# Design review: a helical minibinder for NusB

The starting design is a 90-residue minibinder that lays three helices and their connecting loops against the transcription antitermination protein NusB from Entomoplasmataceae. All structures here are computed models, and every binding outcome is a prediction drawn from them rather than a measurement.

Target sequence: MSEFKINLTDRRRILVQLFYRYALTNSDISVIKQDLLDETQEKLDIPTFEIANKVADQIFEIIDVIVPVLSIKWQWERIPAYVQSALIIGTYEIKNTDTPKPVTINEILKLIKFAMPDYEYKYVNAVLDKMEKPNG

Starting design: SERERRFRRYQRILSRFDDEEVEAAIRRAEEILGRGRRPSPEIREDAVIALEALFYVRARRAAGLPIRPASPEELEELLAEVERRAAAAQ

Backbone model:
Amino acid sequence: MSEFKINLTDRRRILVQLFYRYALTNSDISVIKQDLLDETQEKLDIPTFEIANKVADQIFEIIDVIVPVLSIKWQWERIPAYVQSALIIGTYEIKNTDTPKPVTINEILKLIKFAMPDYEYKYVNAVLDKMEKPNG
Amino acid sequence: SERERRFRRYQRILSRFDDEEVEAAIRRAEEILGRGRRPSPEIREDAVIALEALFYVRARRAAGLPIRPASPEELEELLAEVERRAAAAQ
Repeated sequence: MSEFKINLTDRRRILVQLFYRYALTNSDISVIKQDLLDETQEKLDIPTFEIANKVADQIFEIIDVIVPVLSIKWQWERIPAYVQSALIIGTYEIKNTDTPKPVTINEILKLIKFAMPDYEYKYVNAVLDKMEKPNG
Repeated sequence: SERERRFRRYQRILSRFDDEEVEAAIRRAEEILGRGRRPSPEIREDAVIALEALFYVRARRAAGLPIRPASPEELEELLAEVERRAAAAQ
């Protein structure tokens, strides 16, 4: 069981799905952290659980990075919960992992195209493209 | 039973919310089901279940009643109400 490992593509999908559910319930950090601890979510491997906790710990910092780069006609509160989650996870991945930014963007757009095919993916692409990887 | 477990999870989380938080969460879930939206079945189902739980919590609180586990009949009524509102929004 501890040797169960989720590949990167599935991990990304699972994290977006997980934080979509938290966005649906308008959950704050304490609710998210408690839910992760209560074993009420899907089975996560250790690396995915650790990433979920790191995302939760810095979720408002991540949102604070996203909001300023939204176009003037976007408001965070009006962005659908699934797209909010995709932006959060995509931003986290760009800023905190070695995955090349174009790979992260492409994979996030694939998730949105499948989950919400009516959504204008150009807005998501534009936001994530403005995220900067850390200067080493 | 998976659907029922998800409803109970949402119900427990949402019972801690004040009225303004409940209304904000309703708007977020309704955005998934709104005009012109075509969410995948899984994404749609999560939004529907969240709305059922939100409507339940809102109704119990408005009546001044404790938020007990919903009965099977209440769950059926909640689903019908959510689907009716989703259809009207299309």

On the binder's first helix, Arg9 forms a salt bridge with target Asp35, although it also lies near the like charge of target Arg21. Binder Ile13 rests on target Val31, while binder Tyr10, Leu14, Phe17 and Ala25 gather around target Thr25.

From the second helix, Arg28 hydrogen-bonds to target Gln84 and the backbone of target Ala23, and Ile32 covers target Tyr20 and Met116. The binder's following loop runs past target residues 114 to 118. On the third helix, Ile43 nestles among target Tyr20, Tyr82 and Ala115, and Asp46 engages target Gln17 and Arg21.

Each round makes substitutions in the binder and compares the result with the working design, the best one so far.

## Round 1: R12A and R16A

Together, R12A and R16A are predicted to impair binding severely. Both arginines sit on the first helix, where Arg12 only grazes target Thr40 and Arg16 only grazes target Val31. With alanines there, the model cannot place the binder reliably.

Such light contacts do not explain so large a loss. The arginines may matter through overall charge or interactions within the binder, and their effects cannot be separated. The starting design remains the working design.

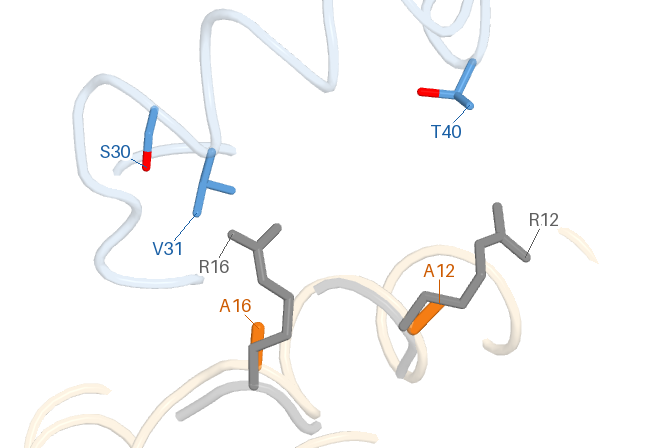
R12A and R16A, laid onto the earlier design's pose near target Ser30, Val31 and Thr40, with old side chains in gray, new ones in orange and target residues in blue. In every panel, a dashed line is a polar contact in that particular model; the description keeps to bonds found in a majority of the models.

## Round 2: R28K and R37I

With R28K and R37I, predicted binding is essentially unchanged. Lys28 keeps the hydrogen bond to target Gln84 but trades the arginine's contacts with target Ala23 and Asn26 for packing on target Leu24 and Ala81 and hydrogen bonds to the backbone of target Glu77 and Ile79.

In the loop, Ile37 still lies against target Met116 but cannot form a salt bridge with target Asp118. Binder Arg38 takes over that bridge, giving up its backbone hydrogen bond. These exchanges plausibly balance out, and neither substitution is kept.

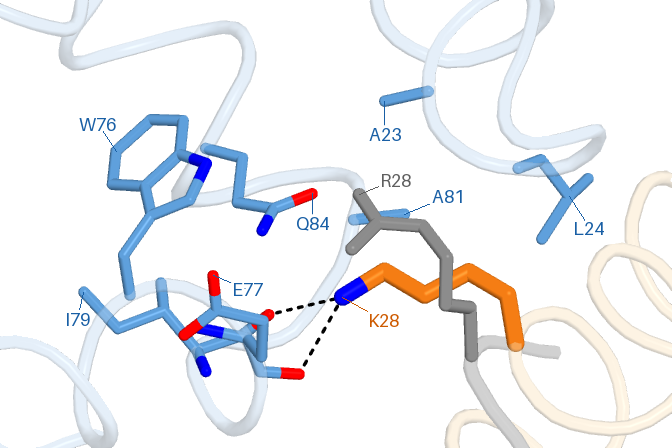
R28K beside target Ala23, Leu24, Glu77, Ile79, Ala81 and Gln84.

## Round 3: A25G

A25G makes the design far less likely to bind, by the model. In the working design, the methyl group of this second-helix alanine presses against target Thr25, and the glycine variant has no dependable pose.

Glycine removes that methyl and makes a helix more flexible. Either could matter in this particular design, where Ala25 belongs to the nonpolar cluster around the target threonine. The alanine stays.

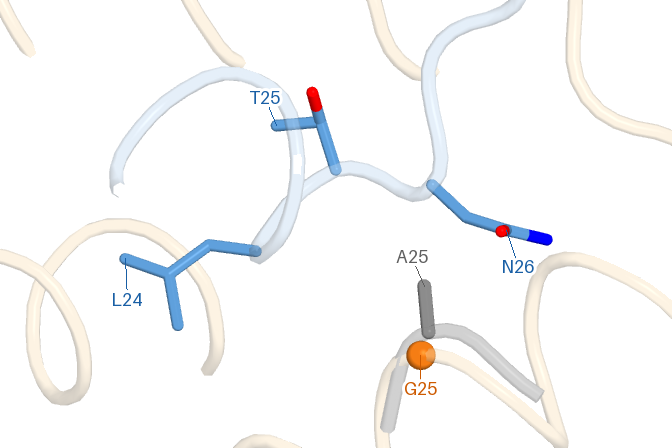
A25G, laid onto the earlier design's pose next to target Leu24, Thr25 and Asn26.

## Round 4: V48Y

The modelled interface deteriorates sharply with V48Y. Val48, on the third helix, makes no lasting contact with the target, yet tyrosine there leaves the binder's placement uncertain.

Target contacts offer no explanation. A bulky aromatic ring might disturb the packing of the binder's own helices. The substitution is dropped.

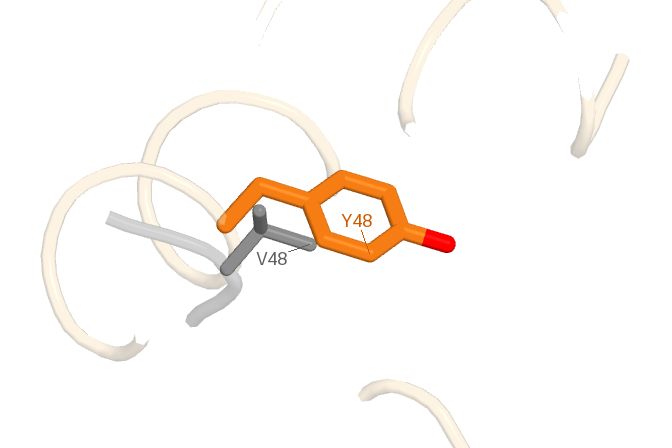
V48Y, with no target residue close enough to be drawn.

## Round 5: I43M and A47P

The pair I43M and A47P is predicted to impair binding greatly. Ile43 fits among target Tyr20, Tyr82 and Ala115, and Ala47, one turn along the third helix, brushes target Tyr20 and Leu24. The variant yields no trustworthy complex.

Proline lacks the backbone NH that a helix needs, so it is a natural suspect. Flexible methionine may also fit less well than branched isoleucine, and neither is tested alone. Both are discarded.

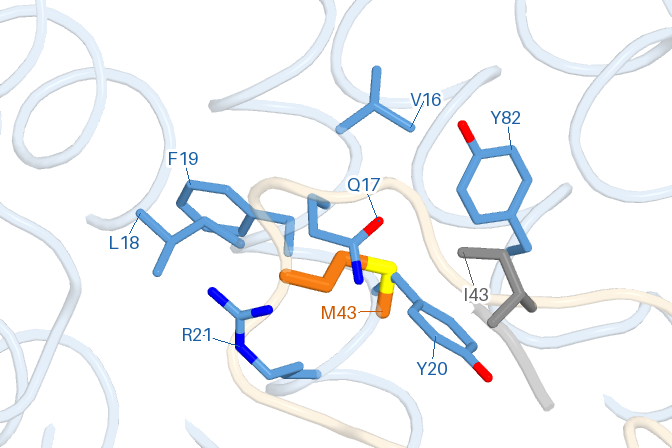
I43M, laid onto the earlier design's pose among target residues including Gln17, Tyr20, Arg21 and Tyr82.

## Round 6: F17K and R37S

Carrying F17K and R37S, the design is less likely to bind, by the model. In the loop after the first helix, Phe17 packs against target Thr25, whereas Lys17 hydrogen-bonds to the backbone of target Thr25 and Asn26. Ser37 loses the arginine's hold on both target Met116 and Asp118.

Position 17 thus exchanges one kind of contact for another, while position 37 only loses. That suggests the serine is costly, although other contacts shift too and the pair cannot prove it. The working design is unchanged.

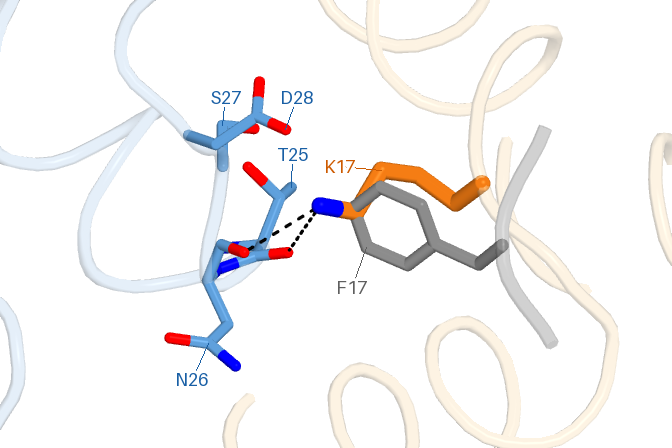
F17K beside target Thr25, Asn26, Ser27 and Asp28.

## Round 7: A29Q

A29Q causes a large deterioration in the modelled interface. Ala29 lies on the second helix, just within reach of target Leu24, and with glutamine the model settles on no clear binding arrangement.

The alanine's light contact may reflect a lack of room, in which case a longer side chain would crowd the interface or the binder's own core. Ala29 is retained.

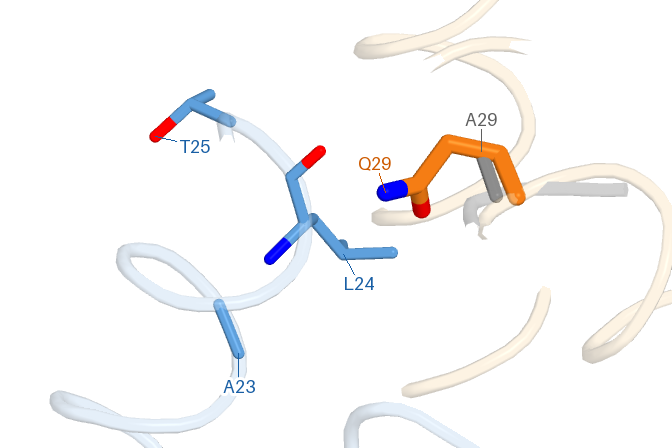
A29Q, laid onto the earlier design's pose near target Ala23, Leu24 and Thr25.

## Round 8: E31K and S40T

Combining E31K with S40T is predicted to impair binding heavily. Glu31, on the second helix, leans on target Pro80. Ser40, in the loop, sits against target Phe114 and Ala115 and shares a backbone-to-backbone hydrogen bond with the latter. No convincing pose emerges for the variant.

Threonine's extra methyl could obstruct that close backbone approach, while lysine reverses a charge near target Arg78. Either or both may be responsible, and neither is carried forward.

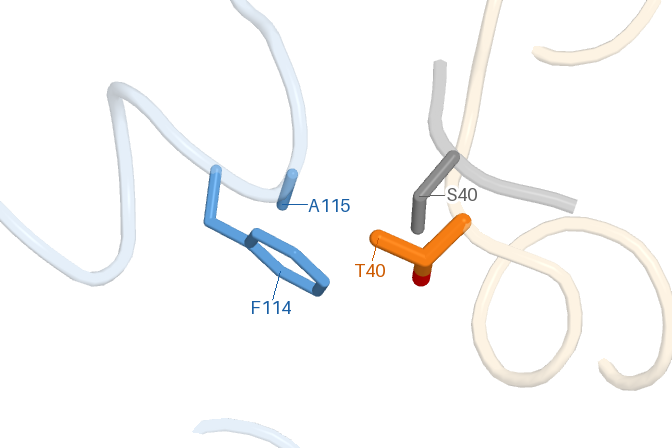
S40T next to target Phe114 and Ala115.

## Round 9: R6L and F17K

With R6L and F17K, the modelled interface improves greatly. Arg6, on the first helix, has no consistent partner on the target, but Leu6 packs against target Arg21. Lys17 replaces phenylalanine's packing on target Thr25 with a hydrogen bond to the backbone of target Asn26. Binder Arg28 also gains a hydrogen bond to that asparagine and loses the one to target Gln84.

Leucine may suit the nonpolar stem of target Arg21 while removing a positive charge from its vicinity, and lysine suits an exposed backbone carbonyl. F17K also appears in round 6, so it does not guarantee a gain, but neither substitution is isolated. Both enter the working design.

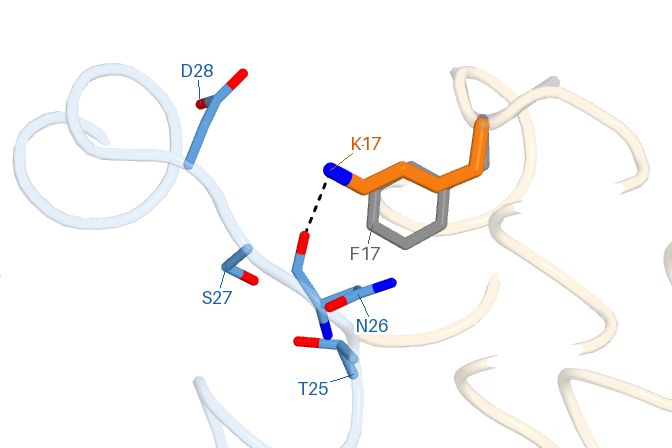
F17K alongside the target stretch from Thr25 to Asp28.

## Round 10: R35L

R35L leaves the design much less likely to bind, by the model. Neither arginine nor leucine at this loop position touches the target consistently. Elsewhere, binder Arg37 gains contact with target Tyr119, but Arg9 lets go of target Thr40 and Arg28 loses its hydrogen bond to target Asn26.

The effect seems indirect, perhaps a change in loop shape that shifts the whole binder. Arg35 stays.

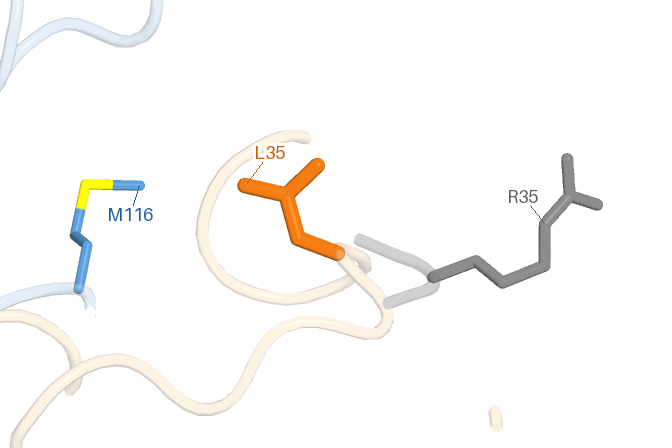
R35L near target Met116.

## Round 11: A29L

A29L is predicted to impair binding substantially. Leucine packs properly against target Leu24, which alanine only skims, but the first helix rearranges its contacts. Binder Arg9 loses target Thr40 and its salt bridge with target Asp35, despite new contacts from binder Arg12, Ile13 and Arg16.

Both polar glutamine and nonpolar leucine fare badly here, which points to size as the problem. A locally attractive contact may push the rest of the interface out of register. The substitution is rejected.

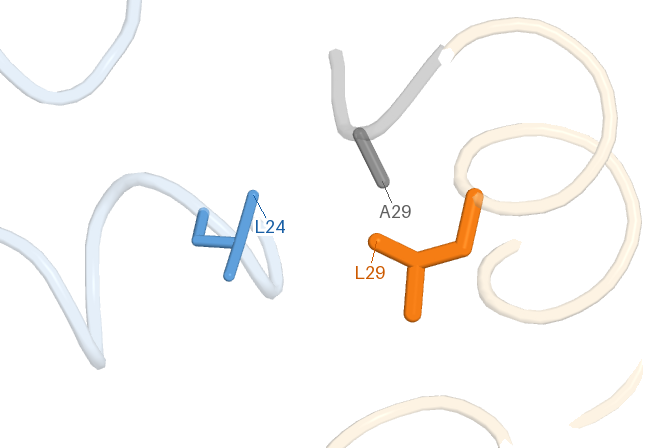
A29L against target Leu24.

## Round 12: A25G

Made in the current working design, A25G is predicted to improve binding. Here Ala25 only brushes target Leu24 and Asn26, and Gly25 has no regular contact. Binder Arg28 loses its hydrogen bond to target Asn26, so the contacts do not explain the gain.

The same substitution is very damaging in round 3, where the alanine packs against target Thr25. With Leu6 and Lys17 present, that packing is already gone, so the methyl may have become dispensable. Gly25 joins the working design.

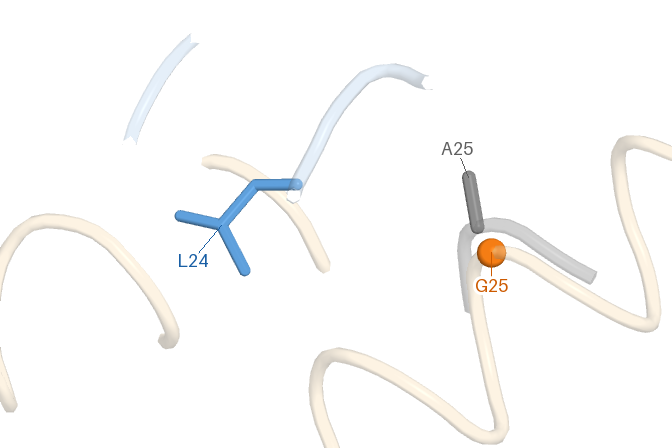
A25G beside target Leu24.

## Round 13: E31A

The modelled interface deteriorates with E31A. Glu31 lightly touches target Arg78 and Pro80, while alanine reaches neither, and neighbouring binder Ile32 also loses its packing on the proline.

Glutamate may help seat the second helix through its length and its attraction to the target arginine, though no salt bridge is seen. That would also fit the result with lysine in round 8. Glu31 is kept.

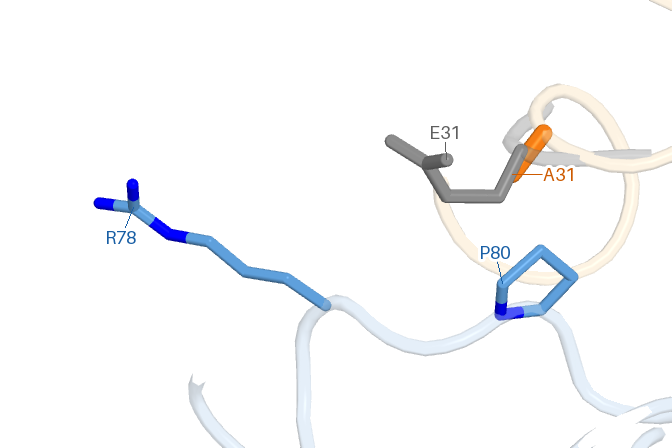
E31A near target Arg78 and Pro80.

## Round 14: K17E and E21Y

K17E and E21Y together leave the design about as likely to bind, by the model. Glu17 hydrogen-bonds to target Ser27, replacing lysine's bond to the backbone of target Asn26. On the second helix, Tyr21 lies against target Asp28, whereas Glu21 merely grazes target Asn26.

Binder Arg16 gains a salt bridge with target Asp38, but some packing is lost, including that of binder Ile32 on target Pro80. This edge of the site appears to accept different polar solutions. The working design stands.

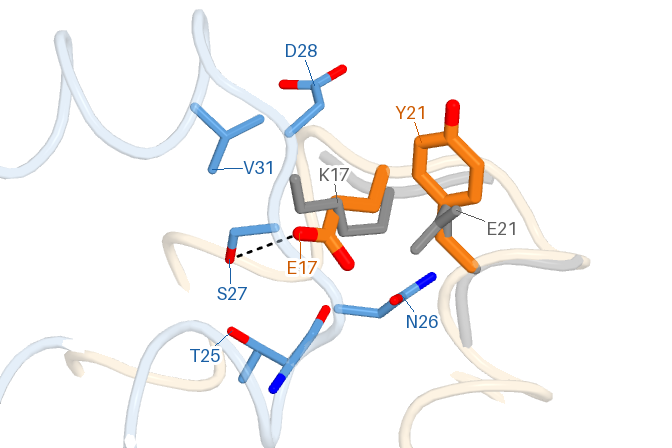
K17E and E21Y near target Asn26, Ser27 and Asp28, with the old binder laid onto the new pose.

## Round 15: K17F and I32R

Introducing K17F and I32R is predicted to impair binding drastically. Lys17 bonds to the backbone of target Asn26, and Ile32 fills a nonpolar patch formed by target Tyr20, Pro80 and Met116. Without them, the model finds no credible placement.

Phenylalanine at 17 is compatible with the starting pose, so a charge forced into the nonpolar patch is the likelier cause. However, Phe17 with Gly25 also fares badly in round 3, so the blame remains uncertain. Neither substitution is adopted.

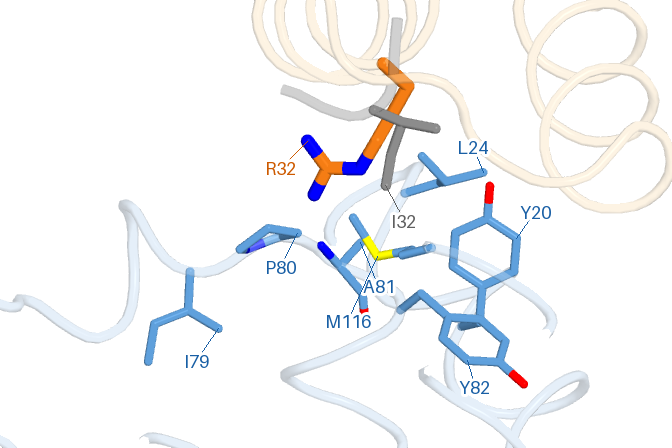
I32R among target residues including Tyr20, Leu24, Pro80, Tyr82 and Met116.

## Round 16: I13N and I43L

With I13N and I43L, the design becomes less likely to bind, by the model. Asn13 still touches target Val31, but offers a polar amide where isoleucine offers hydrocarbon. Leu43 preserves isoleucine's contacts and adds target Met116. Binder Lys17 gains a salt bridge with target Asp28, while binder Ile32 slips off target Pro80.

A poorer match to the valine, or leucine's different shape nudging Ile32, could outweigh the added contacts. Both isoleucines remain.

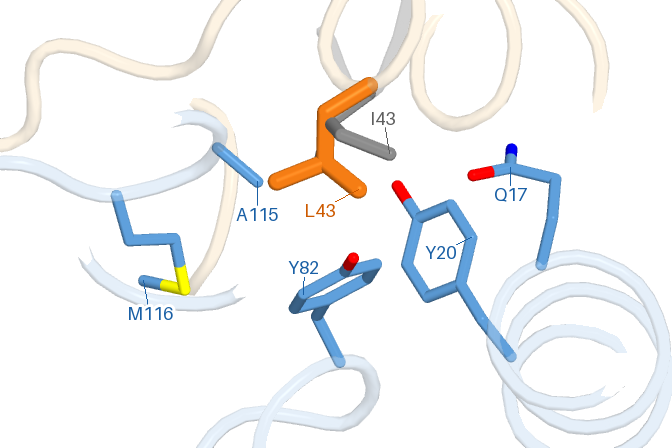
I43L surrounded by target Gln17, Tyr20, Tyr82, Ala115 and Met116.

## The resulting design

The best design comes from round 12 and carries R6L, F17K and A25G. It is far more likely to bind than the starting design, by the model, and its interface is predicted with confidence.

Final design: SERERLFRRYQRILSRKDDEEVEAGIRRAEEILGRGRRPSPEIREDAVIALEALFYVRARRAAGLPIRPASPEELEELLAEVERRAAAAQ

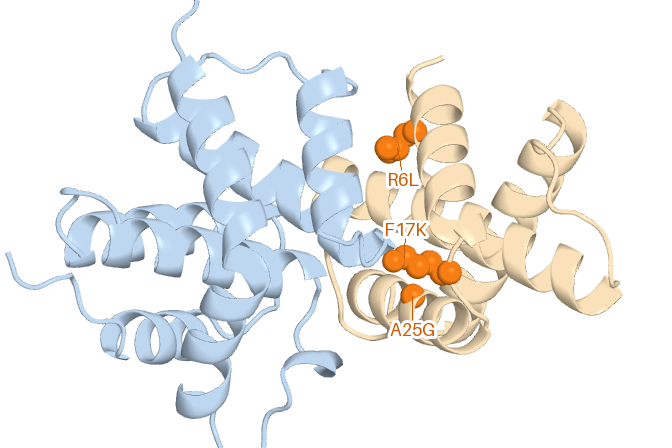
The whole final complex, with the target in pale blue, the binder in pale orange and the side chains that differ from the start as orange spheres.

## What NusB wants from a binder

The predictions favor nonpolar side chains around target Tyr20, supplied by binder Ile32 and Ile43, with Ala50 against target Leu24. They also favor binder Tyr10 and Leu14 on target Thr25, Ile13 on target Val31, and Leu6 on target Arg21. Support for these choices comes from modelled contacts and paired substitutions, so individual contributions are uncertain.

Polar contacts frame this packing. Binder Asp46 pairs with target Gln17 and Arg21, Arg9 with target Asp35, and an arginine at 37 or 38 with target Asp118. Target backbone is useful too, with binder Lys17 reaching Asn26, Arg28 reaching Ala23, and the backbone of Ser40 meeting Ala115.

The models prefer alanine at binder position 29 and glutamate at 31, and favor glycine at 25 only in the design carrying Leu6 and Lys17. They argue against bulk at 29 or 48 and, less conclusively, against charge at 32, branching at 40, proline at 47 and a short side chain at 37. Binder arginines 12, 16 and 35 are best left in place, since replacing them is predicted to be costly despite how little they touch the target.